# A helical minibinder against very-short-patch-repair endonuclease

The surface this binder covers lies on the very-short-patch-repair endonuclease from Prevotellaceae. It runs from a helical region near the start of the target chain, rich in leucine and isoleucine, to a stretch of strand and loop that offers backbone groups for hydrogen bonding. The binder has 74 residues and lays two helices across it.

Target sequence: MLPTRISNLIYSKEQRQQLRKEATPAERILWRHLQKRQVEGLKFRRQHGISLYVLDFYCPEIKLCIEADGAVHDTPEAREHDLERTRLLESNGIKVIRFRNEEIENNIEDVIQVIRKVARDRLAHAGIHPEKP

Starting binder sequence: PLTPEQKRRERIIKILARIIEILLRILAIVEKKRSEADIRDSEKDQKLAKKYAKIADKLRRRIFKLLRIIKKLQ

Every structure and every statement about binding here comes from computation, not from measurement.

In the starting model, the binder's first helix sets Ile13 against target Leu2, and Ile20 and Glu21 against target Ile6, with Glu21 also forming a salt bridge to target Arg5. Binder Glu31 and Arg34 hydrogen-bond to the backbone of target Ser51 and Gly49, respectively. On the second helix, binder Arg60 rests on target Gly49, while binder Phe64, Leu67, Arg68 and Lys71 cover target residues between Leu9 and Leu19.

## The target's N-terminal region

The first step evaluates glutamine in place of binder Lys14, and the result is predicted to bind about as tightly as the starting design. Lysine and glutamine alike only graze target Met1, which suggests that the positive charge on this part of the first helix contributes little. Binder Glu31 gains a hydrogen bond to the backbone of target Ile50, and binder Leu67 reaches target Ile10, without evident benefit. The starting design stays.

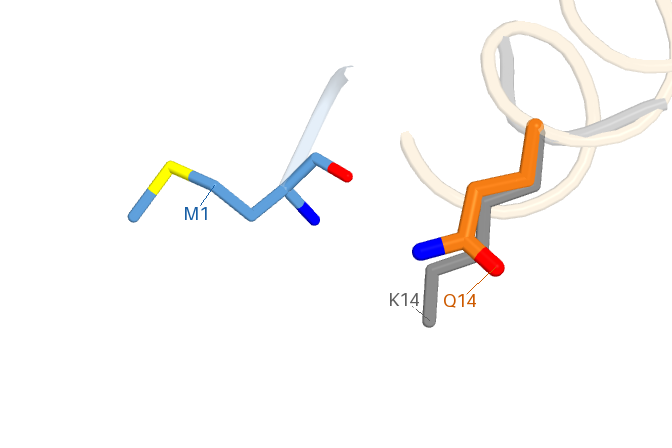
Glutamine (orange) in place of binder Lys14 (gray) beside target Met1 (blue), with the old binder laid onto the new pose. In every panel, a dashed line is a polar contact in that particular model; some don't hold up in repeat predictions, and the text doesn't count them.

Histidine in place of binder Phe64, together with glutamine in place of Leu67, is predicted to weaken binding. Both sit on the second helix, where the phenylalanine lies against target Glu14, Gln15 and Gln18 and the leucine against target Leu9. The variant cannot be placed reliably on the target, so its contacts are unknown. Lost nonpolar packing is a plausible cause, though the two effects cannot be separated. Neither substitution is kept.

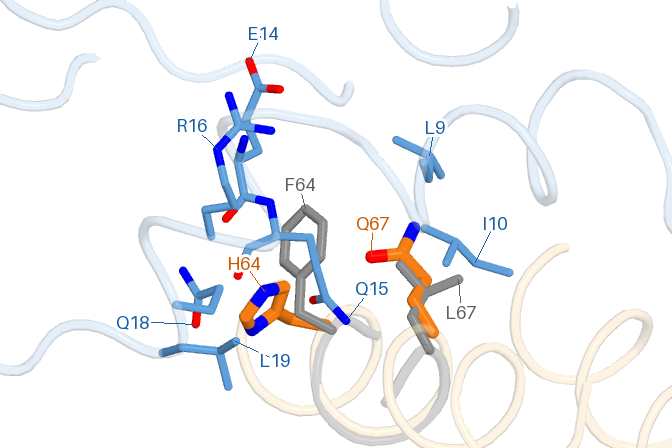
Histidine and glutamine in place of binder Phe64 and Leu67, laid onto the earlier pose near target Leu9, Ile10, Glu14, Gln15 and Gln18.

## Both helices across the site

Glutamine in place of binder Arg34, with arginine in place of Lys58, is expected to make the binder superior to the best design so far. Position 34, late in the first helix, gives up its hydrogen bond to target Gly49 and now just brushes target His48. Position 58, on the second helix, has no lasting target contact with either side chain. Binder Leu67 picks up target Ile10, but that also happens in the neutral first step, so the contacts do not explain the gain. Both substitutions are carried forward, and neither can be credited alone.

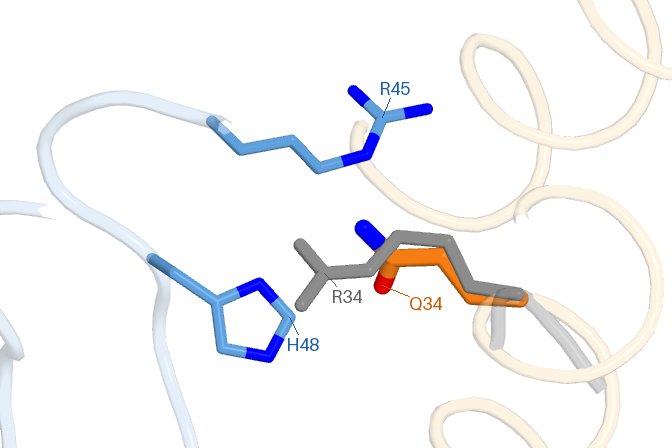
Glutamine in place of binder Arg34 near target Arg45 and His48, with the old binder laid onto the new pose.

With leucine in place of binder Ile13 and histidine in place of Leu27, the modelled interaction suffers. Beforehand, these first-helix residues play different parts: Ile13 only skims target Leu2, whereas Leu27 rests against target Ser51. No dependable pose emerges afterwards. A polar, rigid ring may fit poorly where leucine meets the target's loop, but this step alone cannot assign the loss. The pair is dropped.

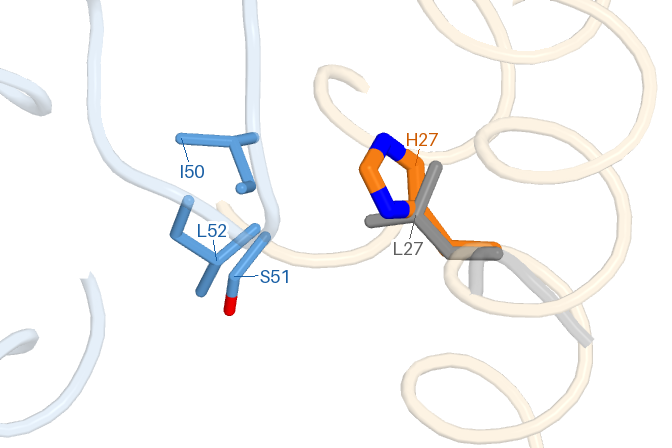
Histidine in place of binder Leu27, overlaid on the earlier pose beside target Ile50, Ser51 and Leu52.

The variant with arginine in place of binder Leu67 is predicted to be a far worse binder than the best design so far. The leucine nestles against target Leu9 and Ile10, and the variant's placement is uncertain. These hydrocarbon side chains could offer a charged group nothing in return for the water it sheds. A need for a nonpolar residue here would also fit the earlier loss involving glutamine. Leucine stays.

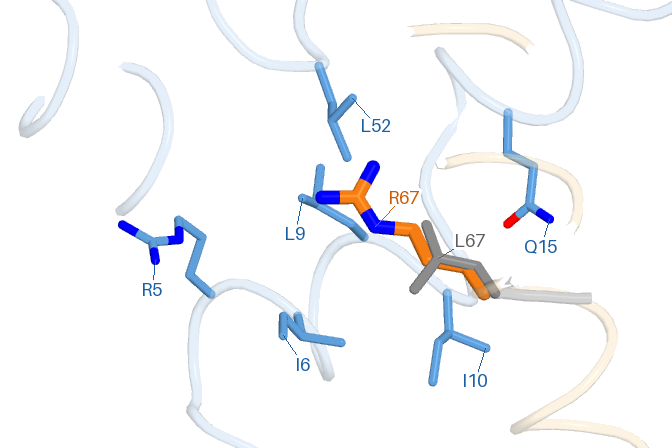
Arginine in place of binder Leu67, overlaid on the earlier pose among target Ile6, Leu9, Ile10 and Leu52.

## The target's strands and neighbouring loops

Owing to isoleucine in place of binder Glu31, the complex is predicted to weaken. The glutamate lies against target Ile50 and hydrogen-bonds to the backbone of target Ser51. Isoleucine might supply packing, but its side chain cannot accept a hydrogen bond. That is a likely reason for the loss, although there is no trustworthy pose to confirm it. Glutamate is retained.

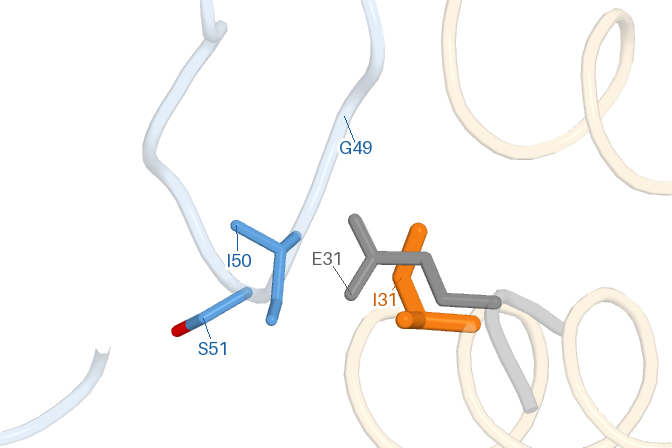
Isoleucine in place of binder Glu31, with target Gly49, Ile50 and Ser51.

The next step evaluates threonine in place of binder Leu27 along with leucine in place of Glu31, and the result is predicted to bind far more loosely than the best design so far. The original residues, one helical turn apart, both meet target Ser51, and the variant has no clear placement. Leucine again removes the hydrogen-bonding group at 31, while threonine is shorter than leucine and less suited to a helix. Disturbing both contacts may explain the larger loss. Neither substitution goes forward.

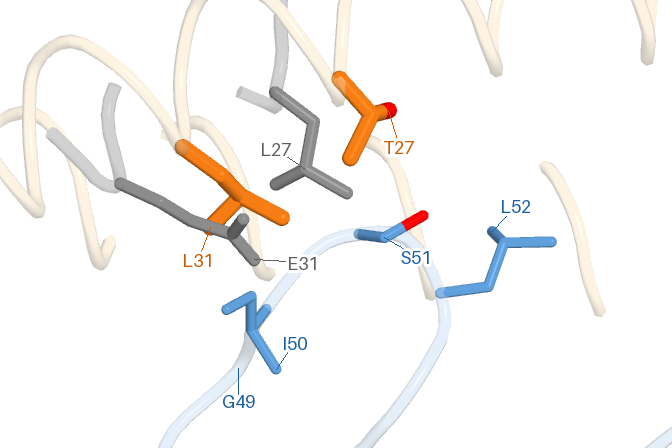
Threonine and leucine in place of binder Leu27 and Glu31, with target Gly49 through Leu52.

Glutamine in place of binder Asp38 is computed to weaken binding. Near the end of the first helix, the aspartate sits against target Arg45 and Pro60 and forms a salt bridge with that arginine. The new contacts cannot be read with confidence, but a neutral amide cannot reproduce the charge pairing, and its extra length may fit less well. Aspartate remains.

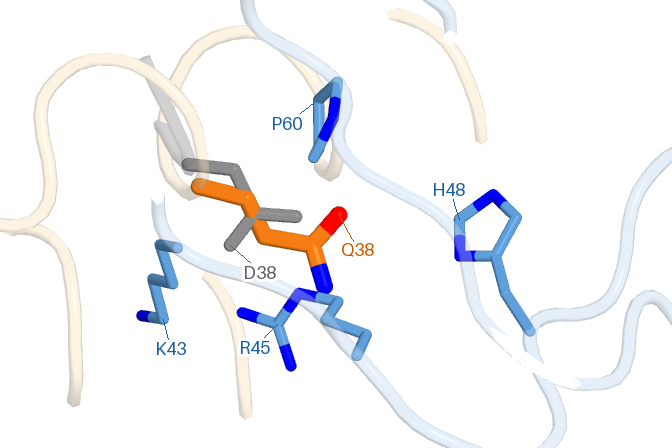
Glutamine in place of binder Asp38, laid onto the earlier pose near target Lys43, Arg45, His48 and Pro60.

## Around target Leu52

Aspartate in place of binder Leu24, with tryptophan in place of Ile63, is expected to make the binder inferior to the best design so far. The original side chains, one from each helix, converge on target Leu52. The variant's pose is unresolved. A charge beside that leucine, a bulky ring between the helices, or both could be responsible, and the pair is set aside.

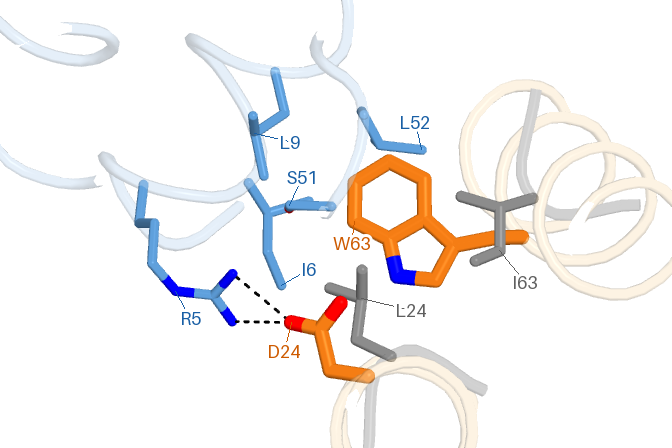
Aspartate and tryptophan in place of binder Leu24 and Ile63, with target Arg5, Ile6, Leu9, Ser51 and Leu52.

With asparagine in place of binder Leu24, the predicted interaction suffers badly. A shorter, polar side chain replaces the nonpolar partner of target Leu52, and again no reliable pose results. This single substitution suggests that position 24 needs hydrophobic packing. The contacts do not explain why the preceding pair, which puts aspartate here, loses less. Leucine is kept.

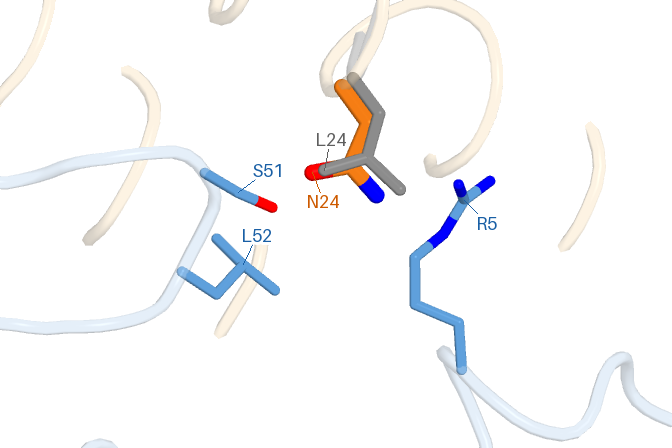
Asparagine in place of binder Leu24, overlaid on the earlier pose near target Arg5, Ser51 and Leu52.

## The first helix and the connecting loop

The variant with asparagine in place of binder Asp41 is modelled to be about as good a binder as the best design so far. From the loop between the helices, the aspartate forms salt bridges with target Arg37 and Lys43, whereas asparagine holds no persistent contact. These bridges apparently add little, perhaps because water competes for charges on a flexible loop. The substitution is not adopted.

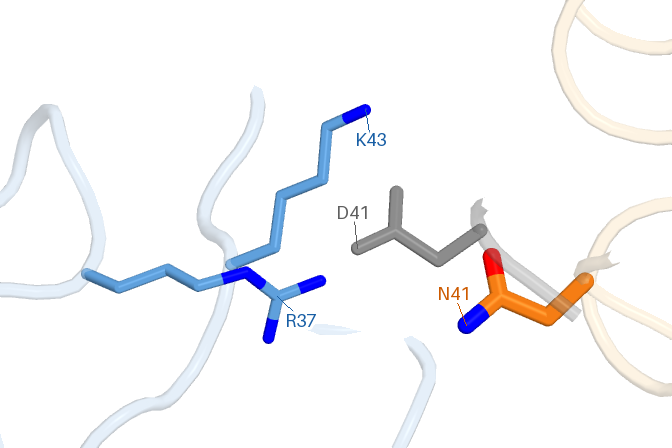
Asparagine in place of binder Asp41, with target Arg37 and Lys43.

With leucine in place of binder Ile13 on its own, the complex is predicted to hold about as before. Either isomer makes only glancing contact with target Leu2, and isoleucine stays. Since this substitution is tolerated alone, the earlier loss when it accompanies histidine at 27 probably comes from the histidine.

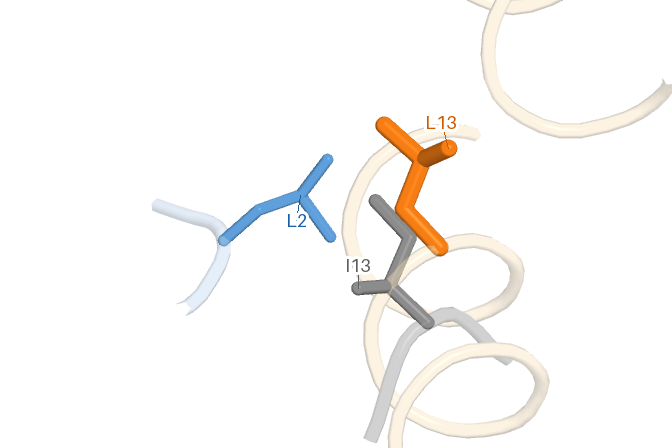
Leucine in place of binder Ile13, beside target Leu2.

Aspartate in place of binder Ser35 is evaluated next, and the result is predicted to bind far more tightly than the best design so far. Serine scarcely reaches target Pro60, while aspartate settles against it. Elsewhere, binder Phe64 loses contact with target Glu14. Fuller packing may help, as may a negative charge near the target's basic loop residues, although no salt bridge from Asp35 is seen in this model. The substitution is carried forward.

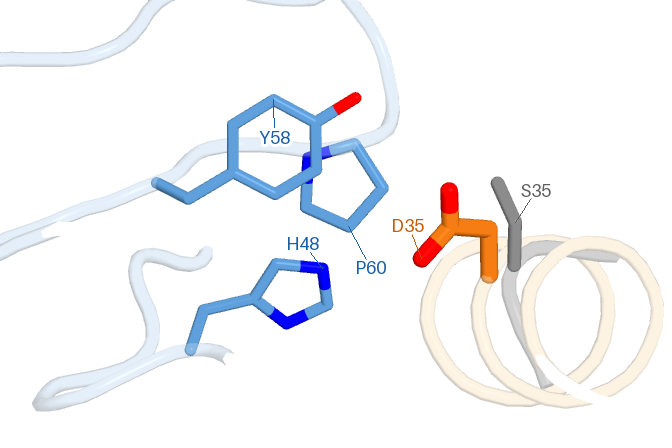
Aspartate in place of binder Ser35, with target His48, Tyr58 and Pro60.

Arginine in place of binder Lys14 is predicted to leave binding essentially unchanged. Like lysine and glutamine, it merely brushes target Met1. Similar results for all three suggest a peripheral position with little preference among long polar side chains. Lysine stays.

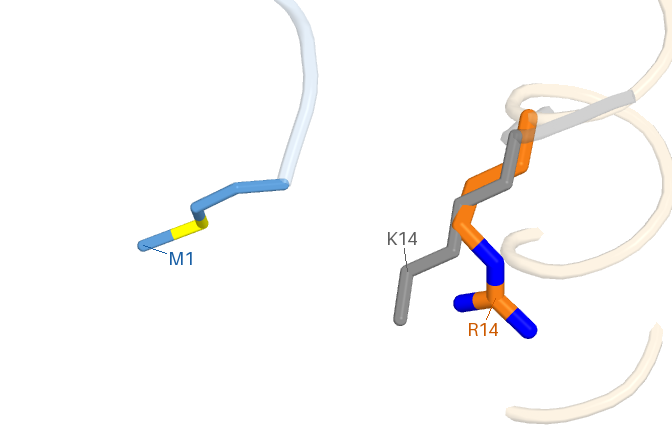
Arginine in place of binder Lys14, beside target Met1.

## Between the target's helical region and its Ser51 loop

Asparagine in place of binder Arg60 is expected to leave the binder inferior to the best design so far. In that design, the arginine reaches from the second helix to hydrogen-bond with the backbone of target Gly49 and Ser51, and it lies against target Gly49 and Leu52. Asparagine keeps only the Leu52 contact, presumably being too short to reach the backbone. Binder Leu24 gains contact with target Leu52, and binder Gln34 and Asp35 engage target Arg45, the latter through a salt bridge, but these additions evidently do not compensate. Arginine is retained.

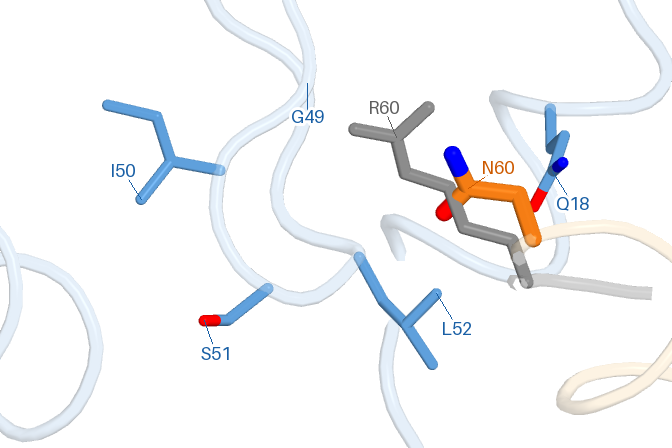
Asparagine in place of binder Arg60, with target Gln18 and Gly49 through Leu52.

With threonine in place of binder Ala17, the computed interaction is largely unaffected. Alanine makes no consistent contact from this first-helix position, while threonine reaches target Ile6. Binder Ile20 loses its own contact with that residue, so one contact appears to be traded for another. Alanine stays.

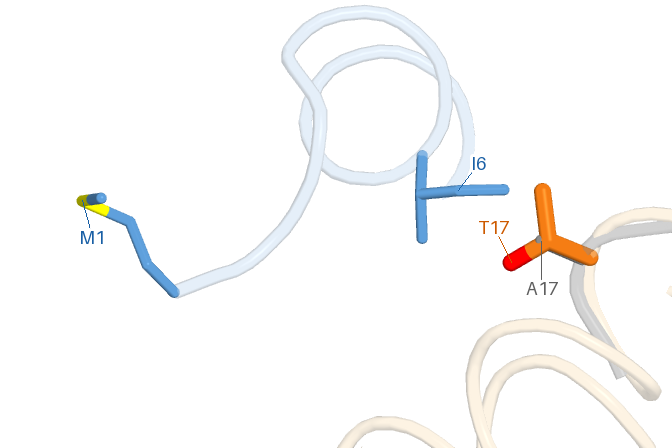
Threonine in place of binder Ala17, with target Met1 and Ile6.

The variant with arginine in place of binder Phe64 is predicted to be a better binder than the best design so far. Arginine preserves the phenylalanine's packing against target Gln15 and Leu52, and the residue adds a backbone hydrogen bond to Gln15. Binder Ile70 also gains contact with target Leu2. Arginine's long hydrocarbon stem may stand in for the ring while its charged tip suits the partly polar surroundings. The substitution is kept.

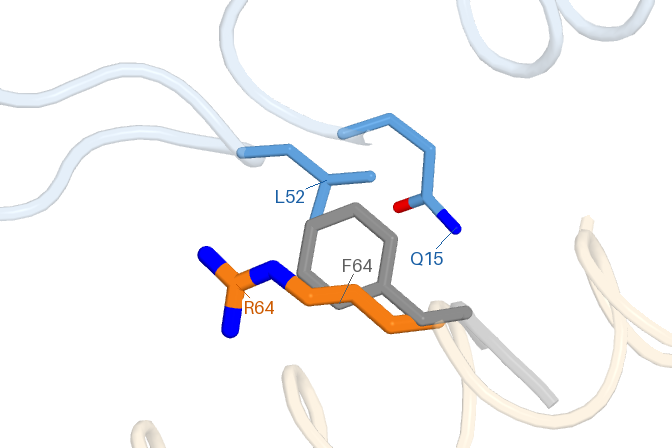
Arginine in place of binder Phe64, with target Gln15 and Leu52.

## The interface as a whole

The best design overall carries glutamine in place of Arg34, aspartate in place of Ser35, and arginine in place of both Lys58 and Phe64. Its interface is modelled with confidence, and it is predicted to bind far better than the starting design.

Final binder sequence: PLTPEQKRRERIIKILARIIEILLRILAIVEKKQDEADIRDSEKDQKLAKKYAKIADRLRRRIRKLLRIIKKLQ

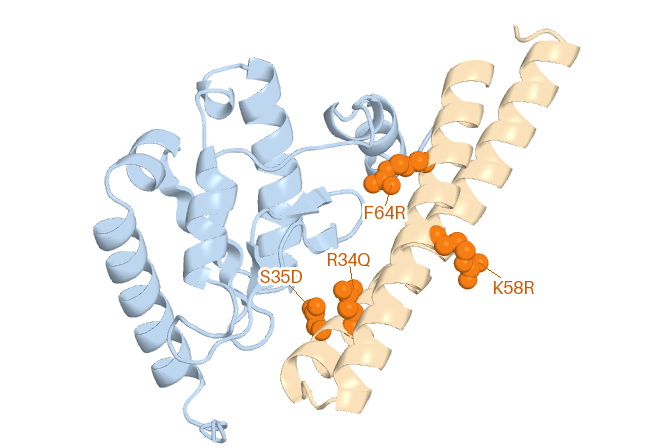
The whole final complex, with the target pale blue, the binder pale orange and the side chains that differ from the start as orange spheres.

The predictions favor a hydrophobic centre over target Leu9, Ile10 and the Ser51–Leu52 loop. Leucine at binder positions 24 and 67 has the clearest support, and leucine at 27 is supported less directly. Binder Ile63 joins this patch but is never varied alone.

Around that centre, they favor polar side chains long enough to reach the target's backbone at Gly49 and Ser51, namely binder Glu31 and Arg60. They also favor aspartate at binder positions 35 and 38, facing target Pro60 and Arg45, and arginine over phenylalanine at 64, beside target Gln15. Binder Gln34 and Arg58 are supported only as a pair, while positions 13, 14, 17 and 41 tolerate the modest substitutions tried.

The changes to avoid, according to these predictions, are polar or charged side chains at binder positions 24, 27 and 67, purely nonpolar ones at 31, loss of the acid at 38, and a short side chain at 60.